The target was a DUF6916 domain-containing protein from Phyllobacteriaceae, and the sequence used may represent just one domain of it. The binding site consisted mostly of beta strands and their adjoining loops, offering both hydrophobic side chains and backbone groups available for hydrogen bonding.

Target sequence: MVSAADFERAAGSVFTVSAGGRRFSLELTQVRRIEASPRDGGGFTLLFKGPGDVRLPQAIYHFTGDTIADDIFIVPVSVDASGYHYEAVFN

The binder was a nanobody (VHH), starting from: EVQLVESGGGLVQPGRSLTLSCAASGSSISNALMGWYRQAPGKQRELVAAIYRSQRYYADSVKGRFTISRDNAKNSIYLQMNSLRPEDTALYYCARSEPFDVDKLYWGQGTQVTVSS

Folding the sequences together gives this model.
Amino acid sequence: MVSAADFERAAGSVFTVSAGGRRFSLELTQVRRIEASPRDGGGFTLLFKGPGDVRLPQAIYHFTGDTIADDIFIVPVSVDASGYHYEAVFN
Amino acid sequence: EVQLVESGGGLVQPGRSLTLSCAASGSSISNALMGWYRQAPGKQRELVAAIYRSQRYYADSVKGRFTISRDNAKNSIYLQMNSLRPEDTALYYCARSEPFDVDKLYWGQGTQVTVSS
Repeated sequence: MVSAADFERAAGSVFTVSAGGRRFSLELTQVRRIEASPRDGGGFTLLFKGPGDVRLPQAIYHFTGDTIADDIFIVPVSVDASGYHYEAVFN
Repeated sequence: EVQLVESGGGLVQPGRSLTLSCAASGSSISNALMGWYRQAPGKQRELVAAIYRSQRYYADSVKGRFTISRDNAKNSIYLQMNSLRPEDTALYYCARSEPFDVDKLYWGQGTQVTVSS
């Protein structure tokens, strides 16, 4: 089971993100702990950034980083000059 | 085959609460990505809330007011809607996504929620 601490150690790193044979690179830009979460060990939010020329639909993707491999549900939440931004909430 | 049946919609006054239910059949929902979407007149259908294992998602417009939950024994998901506002008026749909198949969604027929004085 992955934890906020696992992702905090990986902040700033790039994950290979895949589904259905398609692959993308997303950077983990923020880990934010959630106060008053019912999740064992505390809840947290992950923010990822990807290229601005492709929008990943909300779905479950395989995430593979240097130290973490997990299946994560992400939702596109914004776009700006730096790219598309995605959120995953573990709560 | 997967079937989703929503219920619990209705006409309510602002500030009141409703609970929506979605009963699934044809497949277990325990490892599925399940969600509630809504579509107001003249607007695009939007994701309101979703649940996948220990992950939950809420749109900013409903965060703190709506709660998604899952009952695996009843193969159902629920949306508790508190502090309802007129802008929550919409047709609410239950949806199921297959893991890792971003193009395959199963939809219910929808249940109408109307928030009006």

All structures and binding effects described here were computed by a prediction model, and none was measured at the bench. Residues are numbered sequentially along each chain, without an antibody numbering scheme.

At the start, the binder's Leu33 and Tyr52 lay against target Ile60 and Phe73. In CDR2, Ser54, Gln55 and Arg56 hydrogen-bonded to the target backbone, while in CDR3, Pro99, Phe100 and Val102 covered the surface around target Ile60 and Tyr61. Each step was made on the best design so far, called the working design, and compared with it.

## Step 1: F100M

The CDR3 replacement F100M left predicted affinity about the same. Phe100 had rested on target Ile60, Tyr61, His62 and Asp71, and methionine covered much the same patch, exchanging Ile60 for Ala19. A flexible hydrophobic chain apparently served as well as the ring. The starting sequence remained the working design.

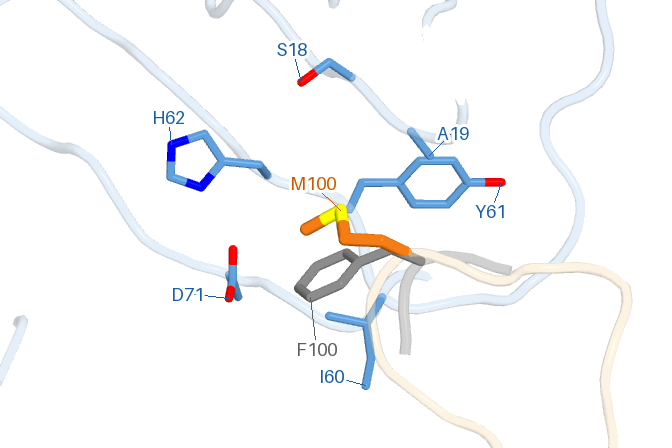
F100M near target Ala19, Ile60, Tyr61, His62 and Asp71, with the old side chain gray, the new one orange and target residues blue. The close-ups each come from a single predicted structure, whose polar contacts are dashed; the text goes by what most predictions agree on, which may be fewer bonds.

## Step 2: Q55H/P99F

Q55H/P99F, spanning CDR2 and CDR3, came out behind in the prediction and was dropped. Gln55 had nestled among target Ile72, Phe73, Val89 and Phe90 and hydrogen-bonded to the Phe73 backbone, while Pro99 touched target Ile60. The variant could not be placed reliably, so its contacts were unknown, and neither replacement could be blamed alone.

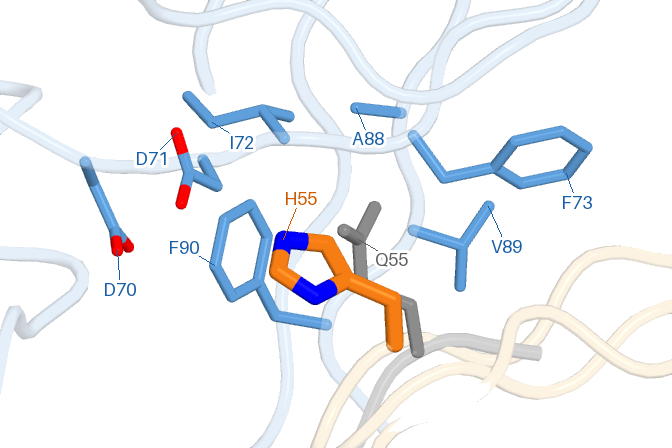
Q55H with target Ile72, Phe73, Val89 and Phe90.

## Step 3: R56M/P99I

With R56M/P99I, predicted affinity was essentially unchanged, and the pair was not kept. Met56 preserved the main-chain hydrogen bond with target Val89, which needs no particular side chain, but lacked arginine's bond to the target Asn91 backbone. Ile99 only grazed target Ile60, and binder Val102 lost contact with target Tyr61. The contacts did not explain why these losses were tolerated.

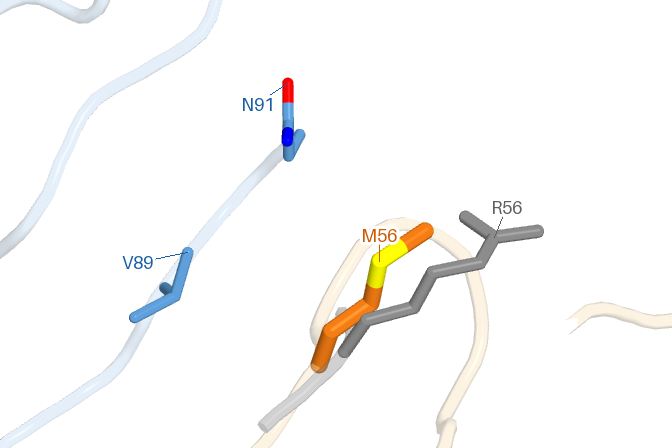
R56M beside target Val89 and Asn91.

## Step 4: Q55L/Y57F

The CDR2 pair Q55L/Y57F decreased predicted affinity and was set aside. No dependable binding geometry emerged. Leucine lacks the amide that let Gln55 bond to the target Phe73 backbone, which was a plausible cause. However, Tyr57, which had leaned on target Val75, lost its hydroxyl at the same time.

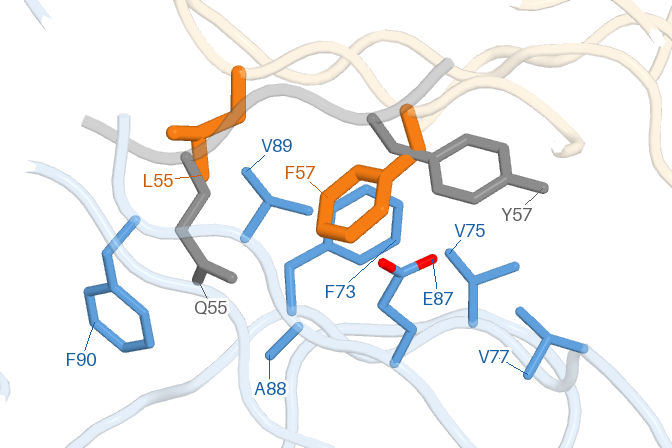
Q55L/Y57F with target Phe73, Val75, Val89 and Phe90.

## Step 5: S54T/F100G

S54T/F100G increased predicted affinity and became the working design. In CDR2, Thr54 kept the main-chain bond with target Asn91 but lost serine's hydrogen bond to target Arg39. In CDR3, Gly100 gave up all of the ring's packing and formed a backbone-to-backbone hydrogen bond with target Ile60.

Glycine has no side chain and can adopt backbone angles that are difficult for other residues, so it may have let the loop approach the target strand directly. This step alone could not divide the credit between the replacements.

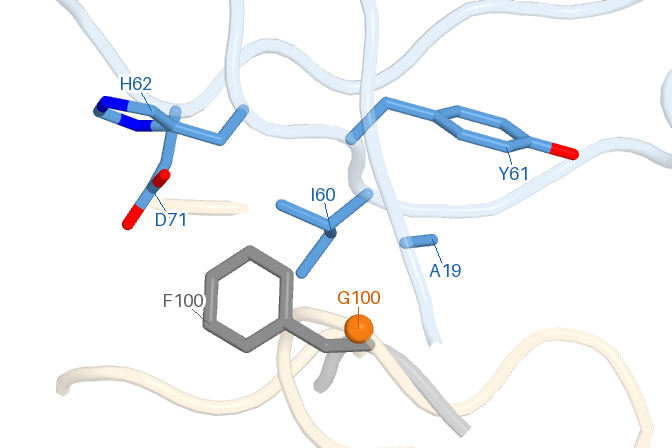
F100G with target Ala19, Ile60, Tyr61, His62 and Asp71.

## Step 6: P99Y/G100Q

P99Y/G100Q fell behind the new working design in the prediction. Tyr99 kept proline's contact with target Ile60 and added packing and a hydrogen bond to target Asp71, and binder Leu33 reached target Ala59. Gln100, however, lost the backbone bond with Ile60 and merely brushed target Gly20. The added contacts apparently did not make up for that loss.

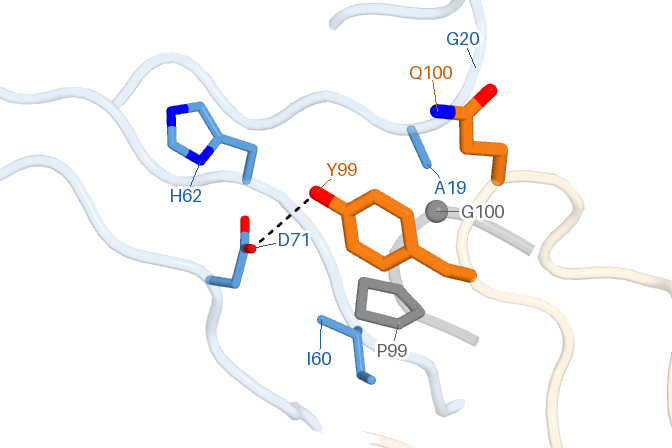
P99Y/G100Q near target Gly20, Ile60 and Asp71.

## Step 7: Y52D/R53N

Y52D/R53N, in CDR2, caused a large decrease in predicted affinity. In the working design, Tyr52 lay against target Ile60, Asp71 and Phe73, and Arg53 formed a salt bridge with target Asp70. The variant had no trustworthy placement. Removing a positive charge and adding a negative one beside these aspartates could have caused repulsion, although the individual effects were not separated.

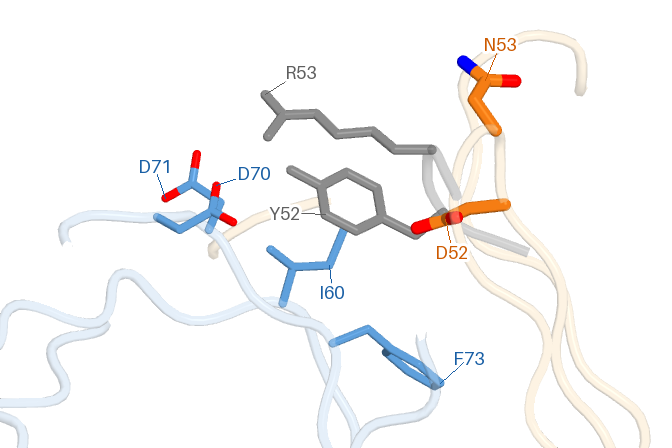
Y52D/R53N with target Ile60, Asp70, Asp71 and Phe73.

## Step 8: G100A

G100A lowered predicted affinity, so glycine stayed. Alanine lost the backbone hydrogen bond with target Ile60 and made no lasting contact in return. Since it adds only a methyl group, the result suggested that this arrangement of CDR3 depended on glycine's minimal size or its conformational freedom.

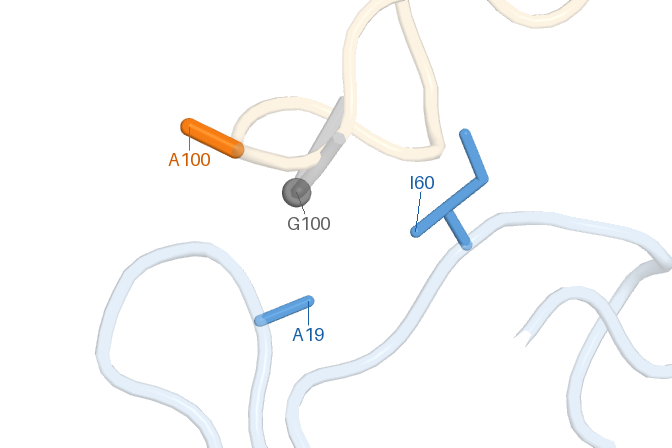
G100A beside target Ala19 and Ile60.

## Step 9: R56L/G100M

For R56L/G100M, the prediction was a decrease in affinity. Leu56 held the main-chain bond with target Val89 but lost arginine's bond to target Asn91. Met100 lost the bond with target Ile60 and found no stable partner. Given the alanine result, losing glycine was the likelier cause, though a contribution from Leu56 remained possible.

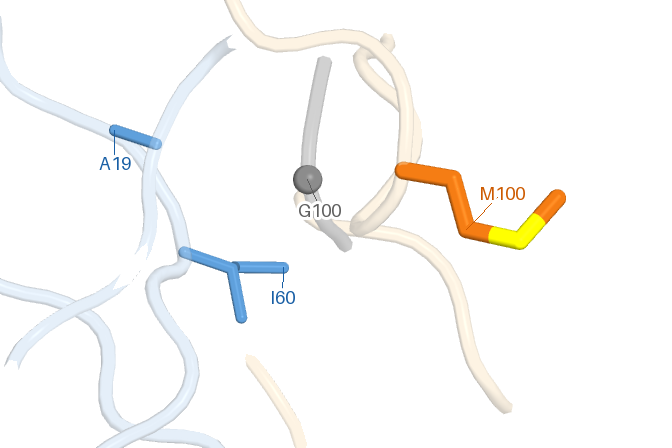
G100M beside target Ala19 and Ile60.

## Step 10: T54S

The reversion T54S came out about level in the prediction, and Thr54 was retained. Both small hydroxyl-bearing residues made the same backbone bond with target Asn91. Because this variant differed from the start only by F100G, it pointed to glycine as the source of the gain in step 5.

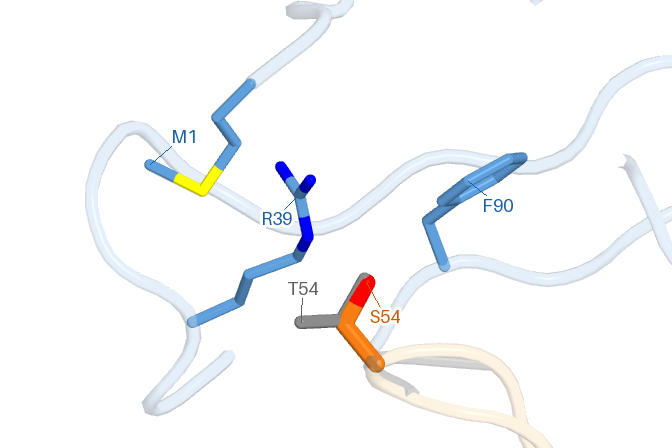
T54S with target Met1, Arg39 and Phe90.

## Step 11: Q55L

Q55L on its own sharply decreased predicted affinity. Gln55 had combined packing against target Phe73, Val89 and Phe90 with a hydrogen bond to the Phe73 backbone, and with leucine the model found no convincing complex. Leucine is similar in size and might seem suited to such hydrophobic neighbours, but its side chain cannot satisfy a polar backbone group lying among them.

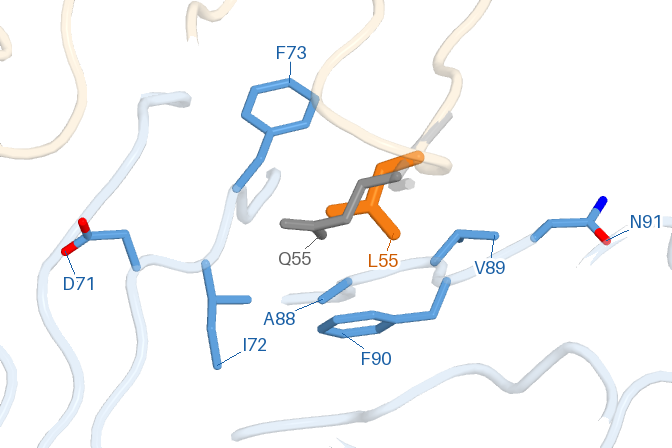
Q55L among target Ile72, Phe73, Val89 and Phe90.

## Step 12: Q55V

Q55V finished far behind in the prediction, again without a reliable bound position. Valine is shorter than glutamine, branches close to the backbone and offers no side-chain hydrogen bond to target Phe73. Together with the leucine and histidine variants, this suggested that the site needed both glutamine's reach and its amide geometry.

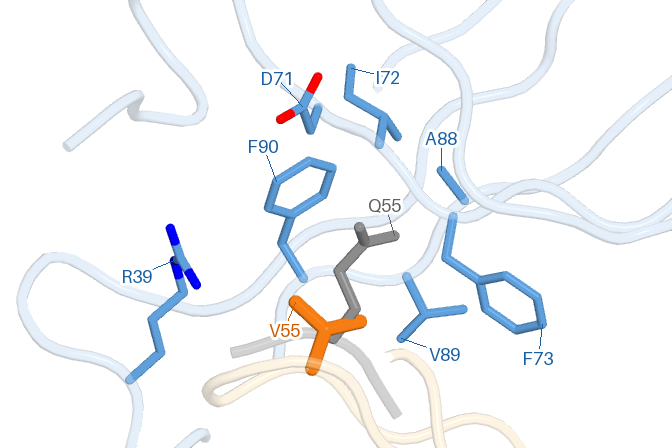
Q55V among target Ile72, Phe73, Val89 and Phe90.

## Step 13: E98I

After the CDR3 replacement E98I, predicted affinity decreased. Glu98 had only skimmed target Ile60, and isoleucine made no persistent contact, so little changed directly. However, binder Gly100 lost its backbone bond with Ile60. Glu98, which was kept, may therefore have supported the loop shape that bond required.

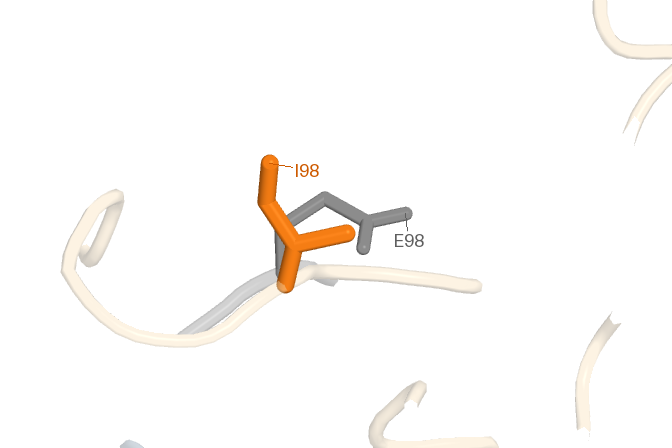
E98I, with no target residue close enough to be drawn.

## Step 14: Y52N

Y52N came out ahead in the prediction and joined the working design. Tyr52 had contacted target Ile60, Asp71 and Phe73, whereas the smaller asparagine touched only Ile60.

The surroundings also shifted. Binder framework residue Leu47 moved from target Gln58 to Phe73, which binder Ala50 no longer touched. Binder Thr54 exchanged its backbone bond with target Asn91 for one to Arg39 and gained packing against Phe90. A smaller, neutral residue may have let CDR2 settle more favorably, since the contacts of Asn52 itself did not explain the gain.

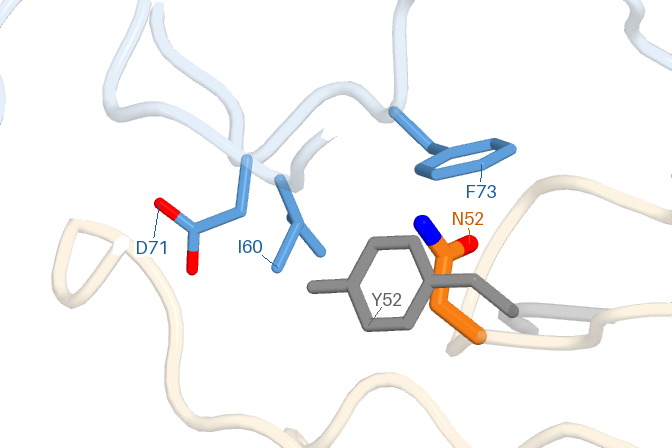
Y52N with target Ile60, Asp71 and Phe73.

## Step 15: T54Y/G100N

T54Y/G100N brought a steep drop in predicted affinity, and the binder's position became uncertain. Thr54 had been sitting against target Arg39 and Phe90, where tyrosine may have been too bulky. Gly100 by now shared backbone bonds with both target Gly20 and Ile60, which asparagine may have disrupted. Either replacement, or both, could have been responsible.

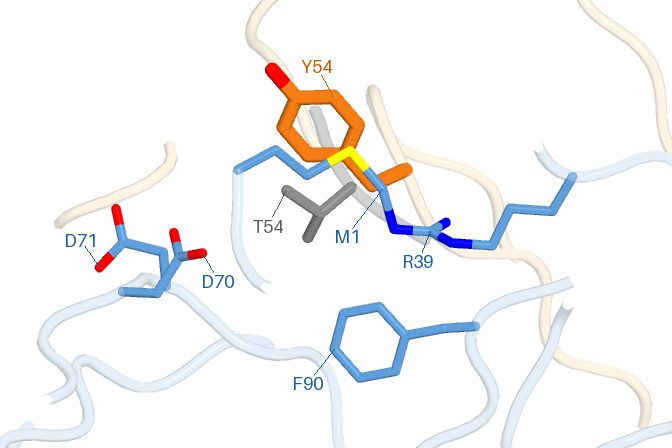
T54Y near target Met1, Arg39 and Phe90.

## Step 16: G100F

G100F, restoring the original residue, came out far behind in the prediction. The ring spread over target Ala19, Ile60, Tyr61, His62 and Asp71, and the backbone bond with Gly20 survived, but the one with Ile60 disappeared. Binder Arg53 also lost its salt bridge to target Asp70, and Pro99 left target Ile60 and Asp71, while Leu47 and Ala50 regained their earlier contacts. The ring's broad packing seemed to displace more valuable interactions.

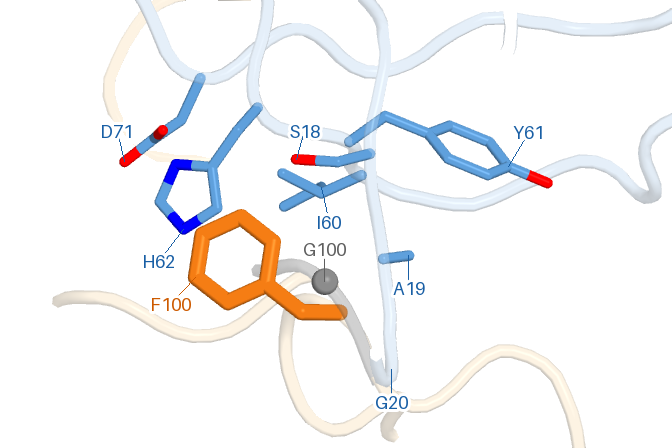
G100F with target Ala19, Gly20, Ile60, Tyr61, His62 and Asp71.

## Step 17: N52W

N52W greatly decreased predicted affinity and was not adopted. Tryptophan kept the contact with target Ile60 and added Asp71, but reversed the rearrangement of step 14. Binder Leu47 returned from target Phe73 to Gln58, Ala50 touched Phe73 again, and Thr54 left target Arg39 and Phe90 for Asn91. Large rings at position 52 thus appeared to hold CDR2 in a less favorable setting.

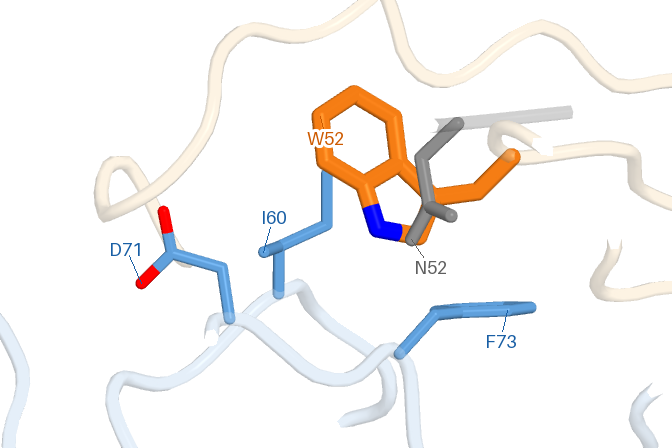
N52W with target Ile60, Asp71 and Phe73.

## The resulting design and what the predictions favored

The best design overall carried Y52N/S54T/F100G: EVQLVESGGGLVQPGRSLTLSCAASGSSISNALMGWYRQAPGKQRELVAAINRTQRYYADSVKGRFTISRDNAKNSIYLQMNSLRPEDTALYYCARSEPGDVDKLYWGQGTQVTVSS

It came out far ahead of the start in the prediction, although its interface was modelled with only moderate confidence.

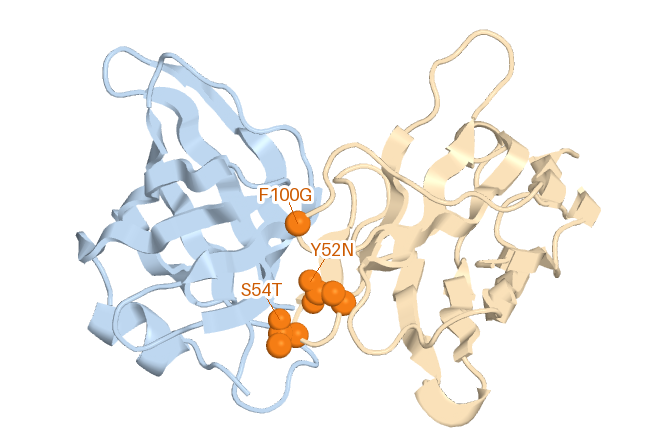
The whole final complex, with the target pale blue, the binder pale orange and side chains that differ from the start as orange spheres.

The predictions favored a binder that covered the target's hydrophobic surface while hydrogen-bonding to its backbone. Nonpolar and aromatic side chains provided the cover: binder Leu33, Leu47, Tyr57 and Pro99 around target Ile60 and Phe73, and Val102 on target Pro57, Ala59 and Tyr61. The clearest preferences were glutamine at binder position 55, bonding to the backbone of target Phe73 and Val89, and glycine at 100, pairing with target Gly20 and Ile60.

Around those anchors, the model preferred a small, neutral asparagine at 52 and glutamate over isoleucine at 98. It accepted serine or threonine at 54, and a positive Arg53 complemented target Asp70. The changes to avoid were aliphatic replacements for Gln55, any side chain at 100, large rings at 52 and, probably, added negative charge facing target Asp70 and Asp71.